Engineer: The target is a DUF3990 domain-containing protein from Moorella, possibly one domain of it. Target sequence: MVRVFIGFHGTSKASADMILLDKRFLPSNREDEWLGKGIYFFEDDPDQAIDWCVRARKYKEWAILKTIIEAQEVLDLTRKLEWDMFLSIIKQLQGKMKQTKYKGKRLLNGVAINFICQQFPYEVVRAVFLVPGRSYPYDITNIPPVQIQICVKEERCIKSIEQWRCSNGGF
The binder is a 64-residue minibinder. Starting sequence: MSDTLRVYLPAPDGDDVEIDENGYAFVTVTREEIEAQKEFVRDILETEGDESPALQAFRNHINR

Here is the predicted structure of the unmutated complex.
């Protein structure tokens, strides 16, 4: 069954212009720390992409790209079954690490996710995170600020790309 | 210094976690450590392969 997502990607204006001209995202060899290697989007929330550009990356000039993503094989870590499957892998690896010279080392989620996506045909990994880099006022509310991230593993899943908004010259 | 990388985390959890100037949590790792973890993960999971209940769950999910 095909799943369809609307993703928002925040980047520098220069990179956005190149992506729009080429109609494809730029290659990246850097393994991303969150959900592993891939192209990252905030699902249905352009304000999260703007916050990333302004607060986390502090781009002088930025743009938000709106993307339609279609995938058949999704590893959706917001769902209990898929989260339990992922946790089982993490527990297996951590159990083995305690018996080696790697005892006490932090297992990086991105490394584990990259291995899973190399062995299984997942095209997209989807997960929820607390919004990073903000104080959470848990003394006022127990409803946390969250974001949904989509990591696209296969470029073919990206069906359209358009500029949603930019810092330079308006909206 | 060119051999170290910041690996960003969604939350500031753990004694090894640092906070950057913008409030984002990260750990500092070497390129060597990242490559070692890749080999470790591969060795463990491929060695156990068909006998791993955890990997079987992923196979079942794909074949659902």
């Amino acid at each position: 069954m095909v799943r369809v997502f609307i993703g928002f990607h925040g980047t520098s204006k220069a990179s956005a212009d190149m992506i729009l001209l080429d109609k494809r995202f730029l290659p990246s060899n850097r393994e991303d720390e969150w959900l592993g290697k891939g192209i990252y989007f905030f699902e249905d929330d352009p304000d999260q992409a703007i916050d990333w550009c302004v607060r986390a990356r502090k781009y002088k000039e930025w743009a938000i790209l709106k993307t339609i993503i279609e995938a058949q094989e999704v590893l959706d870590l917001t769902r209990k079954l898929e989260w339990d499957m992922f946790l089982s892998i993490i527990k297996q690896l951590q159990g083995k690490m305690k018996q080696t010279k790697y005892k006490g080392k932090r297992l990086l989620n991105g490394v584990a996710i990259n291995f899973i996506c190399q062995q299984f045909p997942y095209e997209v990994v989807r997960a929820v995170f607390l919004v990073p880099g903000r104080s959470y006022p848990y003394d006022i509310t127990n409803i946390p600020p969250v974001q949904i991230q989509i990591c696209v593993k296969e470029e073919r899943c990206i069906k359209s790309i358009e500029q949603w908004r930019c810092s330079n010259g308006g909206f | 210094m060119s051999d170290t990388l910041r690996v960003y985390l969604p939350a500031p959890d753990g004694d090894d976690v640092e906070i950057d100037e913008n409030g984002y949590a990260f750990v500092t790792v070497t390129r060597e450590e990242i490559e070692a973890q890749k080999e470790f993960v591969r060795d463990i999971l491929e060695t156990e392969g068909d006998e791993s209940p955890a990997l079987q769950a992923f196979r079942n999910h794909i074949n659902r």

Engineer: Where does the binder sit on the target?

Analyst: The binder's two helices cover a largely greasy patch on the target's helices, including M85, I89, L93 and F115, with F120 and Y122 beside it. Its first strand and loops run along the target's R106 to L108 loop, W34 and F129. Charged target residues, among them E31, K58, K96 and R106, ring the site. All of this is modelled: each complex is predicted by computer and its binding judged from that prediction, with nothing measured.

Engineer: Starting design as the incumbent, then. The first mutant is F40->L + A57->K + F58->Q. F40 is on helix 1, the other two on helix 2. What happens?

Analyst: It is a far poorer predicted binder, so the incumbent stays. In the incumbent, F58 sits among the target's L75, M85, I89, I116, F120 and Y122, A57 touches M85, and F40 lies against L93, K96 and M97. The mutant's interface isn't modelled reliably enough to read new contacts. A likely factor is polar glutamine and charged lysine facing a greasy pocket, though the three mutations can't be separated.

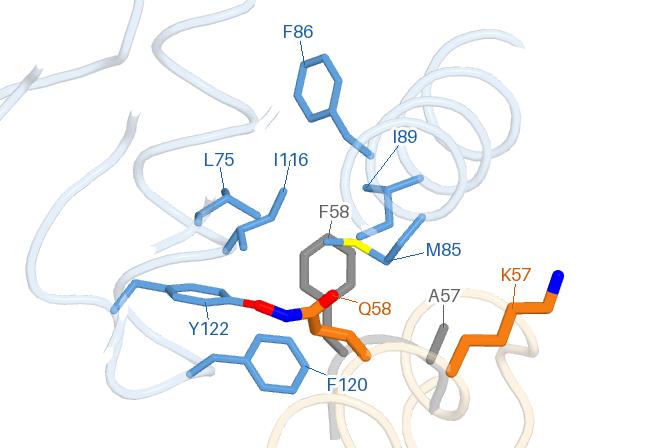
Close-up of F58->Q and A57->K, with the old side chains gray, the new ones orange and the target's L75, M85, F86, I89, I116, F120 and Y122 blue. The close-ups each come from a single predicted structure, whose polar contacts are dashed; a bond that most other predictions lack is treated as absent in the text.

Engineer: Next, N22->D + F40->V + I44->F. N22 is in a loop near the target's K58; the others are on helix 1.

Analyst: This mutant is a better predicted binder and becomes the incumbent, carrying all three mutations. D22 forms a salt bridge with the target's K58, where N22 had a hydrogen bond, and its backbone bonds to R55. F44 keeps I44's contacts with L93 and K96 and adds I89, Q92 and F115. V40 gives up L93 but keeps K96 and M97. The added charge pairing and aromatic surface probably help, but no single mutation earns the credit.

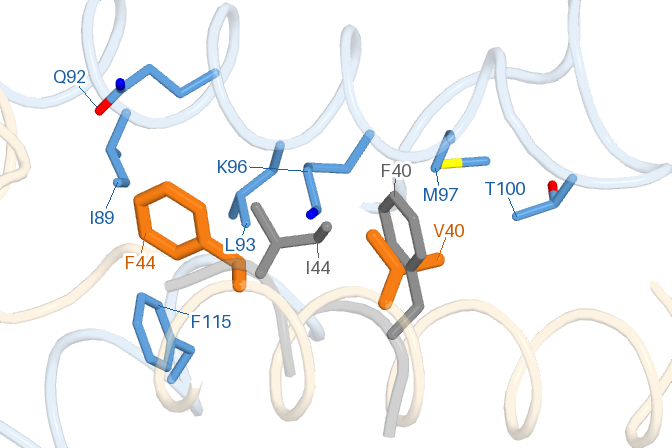
Close-up of I44->F and F40->V, with the target's I89, Q92, L93, K96, M97, T100 and F115.

Engineer: On that incumbent, E21->S + L45->E + F58->L. That is a loop residue, one on helix 1 and one on helix 2.

Analyst: A poorer predicted binder, so nothing is carried forward. L58 still meets the target's M85, I89 and F120 but loses L75, I116 and Y122; leucine probably fills this pocket less well than phenylalanine. E45 keeps L45's contacts with F115 and Q119 and even gains a hydrogen bond to Q119. E21 was only near R134, and S21 makes no steady contact.

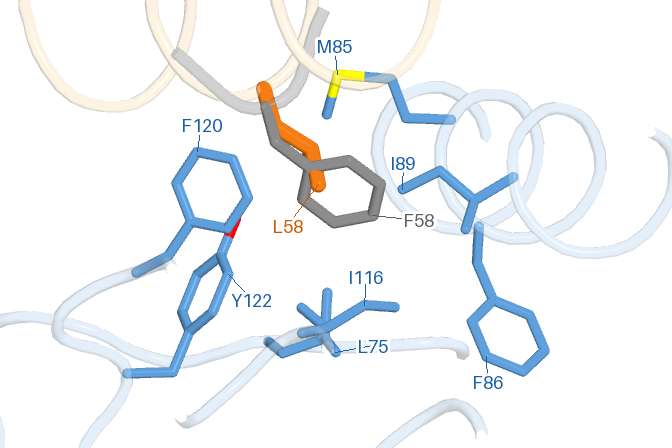
Close-up of F58->L, with the target's L75, M85, F86, I89, I116, F120 and Y122.

Engineer: What about E32->R + I34->A, both near the start of helix 1?

Analyst: The incumbent holds; this mutant is a poorer predicted binder. E32 has a salt bridge with the target's K101, and R32 loses it, leaving two positive charges in the same area. I34 rests on L108, while the smaller A34 hardly reaches it. Either loss could contribute.

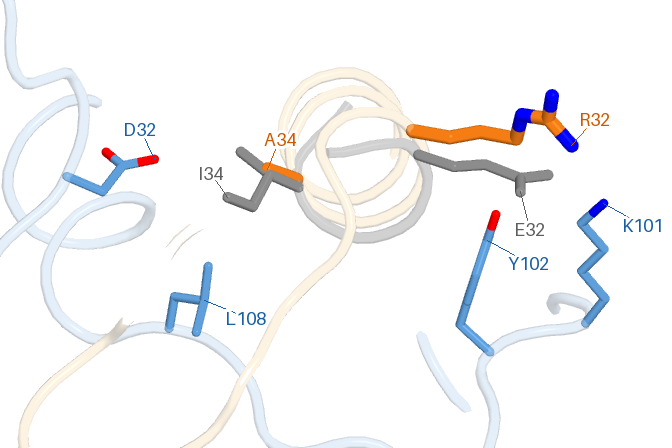
Close-up of I34->A and E32->R, with the target's D32, K101, Y102 and L108.

Engineer: Then P10->L + Q37->Y + S52->H: two loop positions and one on helix 1.

Analyst: Again a poorer predicted binder. P10 touches the target's W34 and F129 and shares a backbone hydrogen bond with L130; L10 loses all of that. Y37 keeps Q37's neighbors, adds K105 and still bonds to the backbone of R106, but no longer to that of L108. H52 keeps the hydrogen bond to Q92. The losses at position 10 are the most visible change, though the mutations came together.

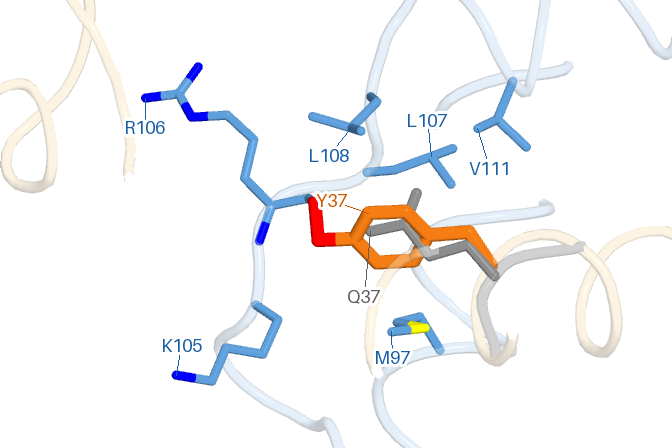
Close-up of Q37->Y, with the target's M97, K105, R106, L107, L108 and V111.

Engineer: Now three on helix 1: Q37->T + F44->W + E48->F.

Analyst: This one is a far poorer predicted binder. The model gives no trustworthy placement, so only the incumbent's contacts can be discussed. There, Q37 bonds to the backbone of the target's R106 and L108, F44 lies among I89, Q92, L93, K96 and F115, and E48 forms a salt bridge with K96. Phenylalanine cannot replace that charge pairing, which may be part of the problem.

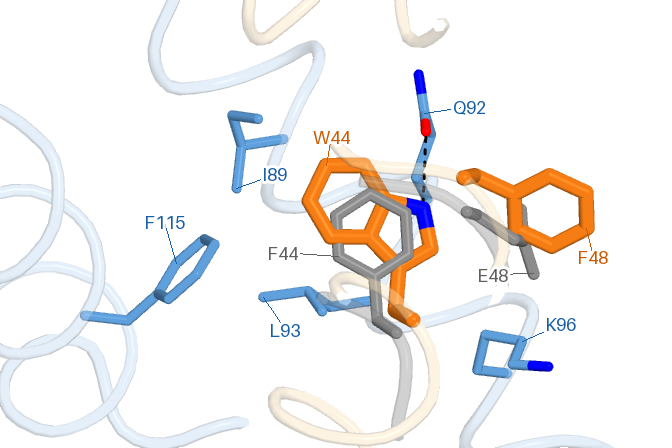
Close-up of F44->W and E48->F, with the target's I89, Q92, L93, K96 and F115.

Engineer: Suppose the changes are milder: V40->I + F44->V on helix 1, + I62->L on helix 2.

Analyst: Still a poorer predicted binder than the incumbent. V44 drops the target's I89 and F115, which F44 touched. I40 keeps K96 and M97 and adds T100, and L62 keeps I62's contacts with F120, P121 and Y122. The smaller side chain at 44 is a plausible cause, but not an isolated one.

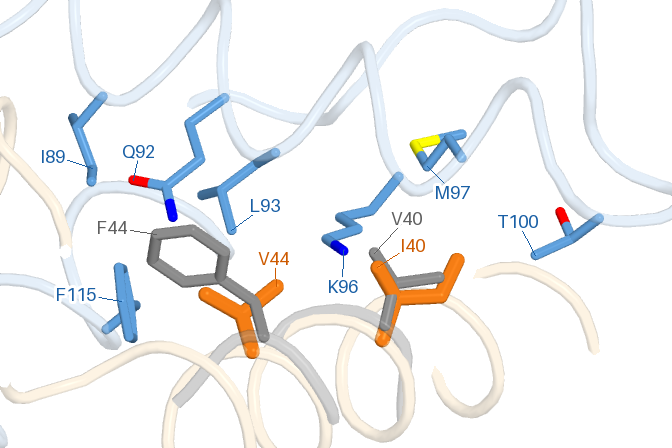
Close-up of F44->V and V40->I, with the target's I89, Q92, L93, K96, M97, T100 and F115.

Engineer: And two loop mutations, D13->N + V17->T?

Analyst: This mutant is about as good a predicted binder as the incumbent, which is kept. N13 makes the same hydrogen bond to the target's R106 as D13. The binder's backbone makes that bond, so a new side chain need not disturb it. Position 17 only grazes R106 either way.

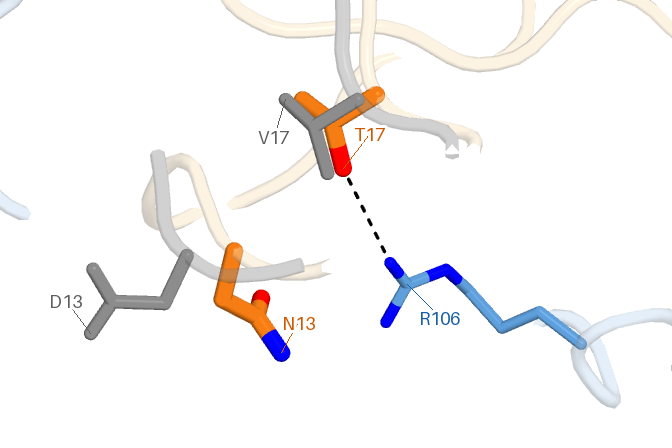
Close-up of D13->N and V17->T, with the target's R106.

Engineer: Back to helix 2, with F58->V + H61->L.

Analyst: It comes out as a poorer predicted binder. V58 loses the target's L75, I89 and I116, keeping M85, F120 and Y122. L61 loses M85 and both the contact and the hydrogen bond with Y122, though it gains L81 and keeps E82. Valine's smaller size and leucine's inability to hydrogen bond through its side chain fit the result.

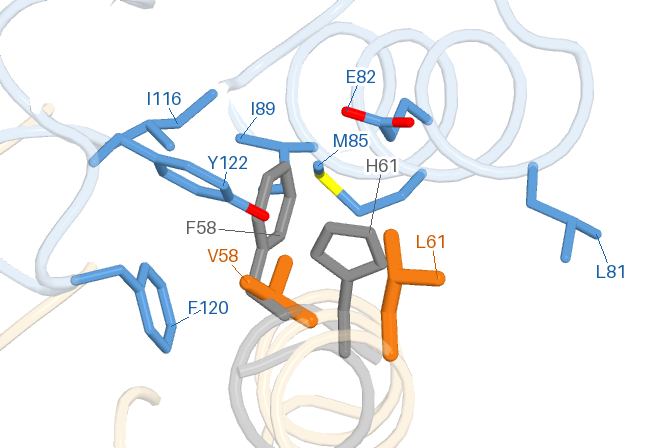
Close-up of F58->V and H61->L, with the target's L81, E82, M85, I89, I116, F120 and Y122.

Engineer: Next is V7->F + D22->Q + E32->M, covering strand 1, a loop and helix 1.

Analyst: The incumbent remains ahead, with this mutant a poorer predicted binder. Q22 loses the salt bridge with the target's K58 and the backbone bond to R55; M32 loses the salt bridge with K101. Neutral side chains can't replace those charge pairs, which probably matters. F7 keeps L108 but loses D32.

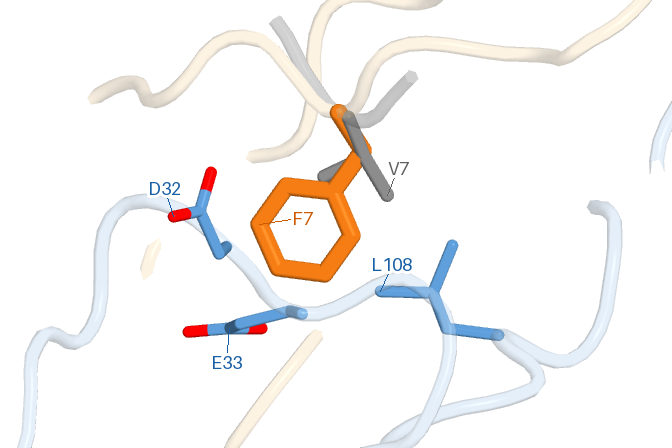
Close-up of V7->F, with the target's D32, E33 and L108.

Engineer: Does larger aromatic surface do anything here: Y8->W on strand 1 + I34->F on helix 1?

Analyst: The result is a poorer predicted binder, despite new contacts. W8 settles against the target's W34, and F34 adds E31, D32 and V111 to L108. Meanwhile P10 loses its backbone bond to L130, and A11 and V29 lose contacts too. Those losses may offset the gains, but the contacts don't settle it.

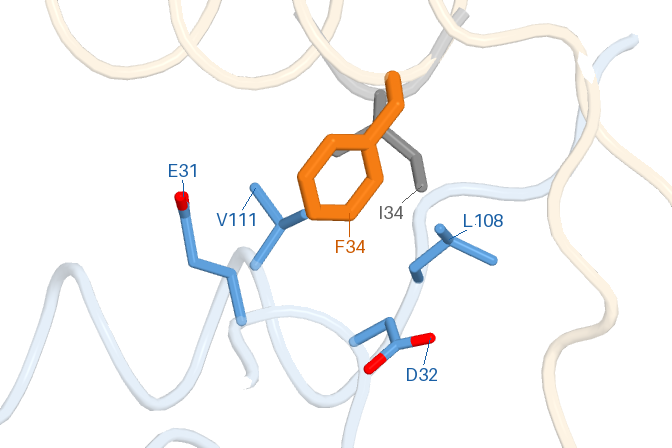
Close-up of I34->F, with the target's E31, D32, L108 and V111.

Engineer: Position 10 returns, as P10->L + D13->N.

Analyst: Once more, a poorer predicted binder. L10 keeps the target's F129 and now touches L130 and P132, but loses W34 and the backbone bond to L130. N13 keeps its backbone bond to R106. As D13->N made little difference alongside V17->T, suspicion falls on P10->L, without proof.

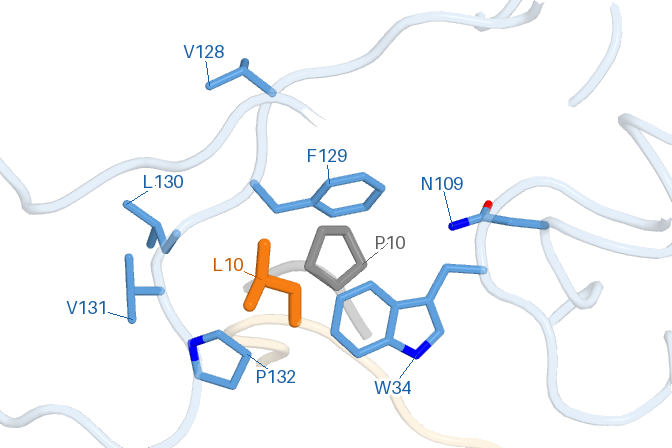
Close-up of P10->L, with the target's W34, N109, V128, F129, L130, V131 and P132.

Engineer: Now V41->I on helix 1 + L55->Y on helix 2.

Analyst: The prediction favors this mutant as a better binder, and both mutations enter the incumbent. I41 keeps the target's L93 and F115 and adds V111. Y55 gives up I89 but keeps F115 and F120, and gains contact and a hydrogen bond with Q119. Tyrosine suits a spot that is both greasy and polar, a likely contribution that isn't isolated from I41's.

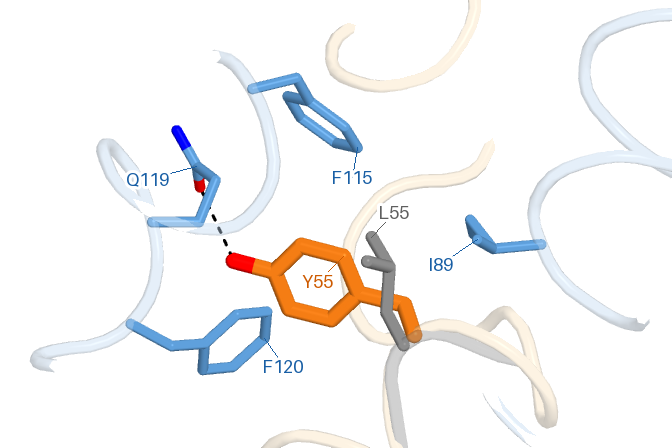
Close-up of L55->Y, with the target's I89, F115, Q119 and F120.

Engineer: From there, I41->W + F58->I + I62->V.

Analyst: That is a poorer predicted binder, so I41, F58 and I62 stay. W41 gains the target's I89, I90 and A112 but loses V111. I58 loses L75, M85 and I116, and V62 loses E73 and F120. The smaller side chains on helix 2 probably leave the pocket less well filled.

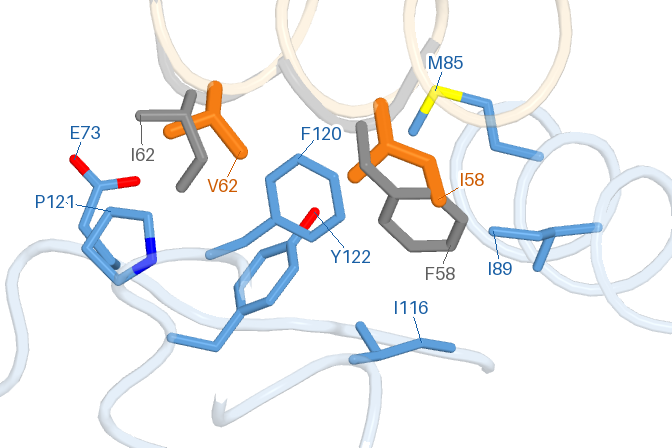
Close-up of F58->I and I62->V, with the target's E73, M85, I89, I116, F120, P121 and Y122.

Engineer: And D13->Y in the loop + E35->Q + T47->E on helix 1?

Analyst: A better predicted binder results, and the incumbent now includes all three. Y13 keeps the backbone bond to the target's R106 and adds contact with L130. E47 forms a salt bridge with K96, which T47 only grazed, although D43 loses its own. Position 35 makes no steady contact before or after. The new charge pair and greasy contact may both help.

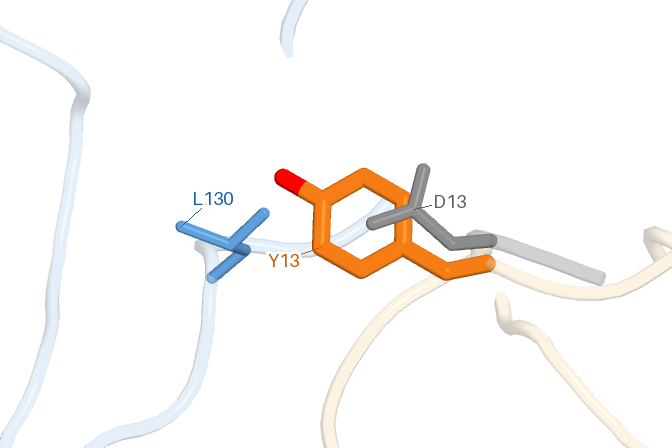
Close-up of D13->Y, with the target's L130.

Engineer: Then A36->I + V40->W on helix 1, + R59->V on helix 2.

Analyst: The incumbent survives: this mutant is a far poorer predicted binder. I36 still touches the target's Y102, W40 keeps K96 and M97 and adds T100, and V59 touches F120. Yet F44 loses I89 and F115, and E33 loses Y102. Bulk on helix 1 may disturb its neighbors, but the contacts don't explain so large a drop.

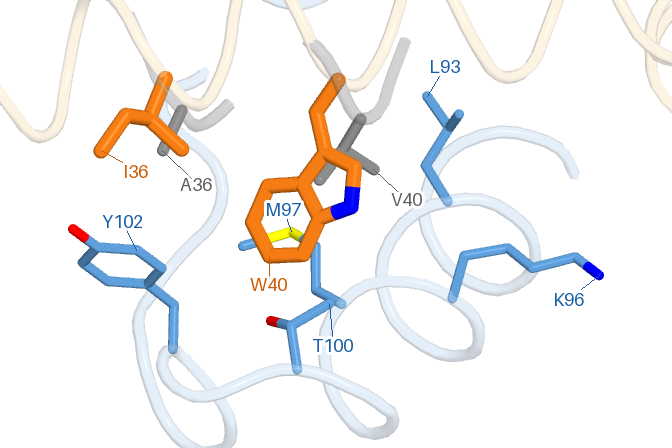
Close-up of V40->W and A36->I, with the target's L93, K96, M97, T100 and Y102.

Engineer: Which design finishes on top?

Analyst: The incumbent with N22->D, F40->V, I44->F, V41->I, L55->Y, D13->Y, E35->Q and T47->E. It is a far better predicted binder than the start. Final sequence: MSDTLRVYLPAPYGDDVEIDEDGYAFVTVTREEIQAQKEVIRDFLEEEGDESPAYQAFRNHINR

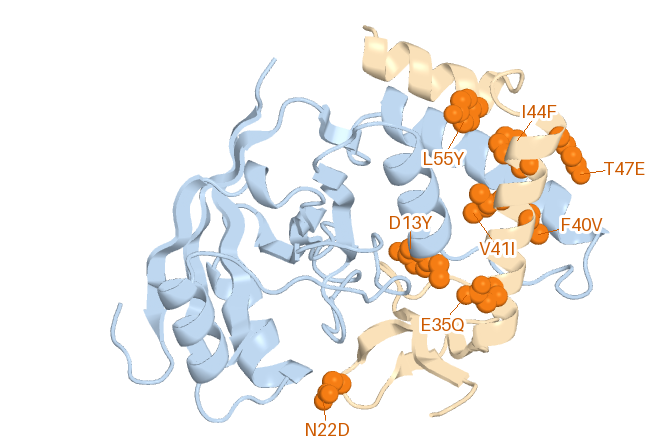
The whole final complex, with the target pale blue, the binder pale orange and the side chains that differ from the start as orange spheres.

Engineer: So what does this target want from a binder?

Analyst: The predictions favor a large aromatic at 58, in the pocket lined by the target's L75, M85, I89, I116, F120 and Y122. Glutamine, leucine, valine and isoleucine there all came with poorer results, though always beside other mutations. Phenylalanine also looks best at 44, against I89, L93 and F115; mutants with valine or tryptophan fell behind. Next to it, valine at 40 and isoleucine at 41 are the favored fits, and tryptophan at either appeared only in poorer mutants.

Engineer: And the more polar positions?

Analyst: Acidic side chains suit the target's lysines: D22 for K58, E32 for K101, E47 and E48 for K96. Mutants that replaced D22, E32 or E48 with neutral or positive side chains did worse. Y55 and H61 combine greasy contact with hydrogen bonds to Q119 and Y122. Keep P10, since both mutants with leucine there were poorer. Position 13 is more tolerant, because its bond to R106 comes from the backbone. Above all, avoid polar or undersized residues in the greasy pocket, loss of charge pairs at its rim, and extra bulk on helix 1 that gains one contact at its neighbors' expense. Because the mutations came in groups, these are leanings, not proven rules.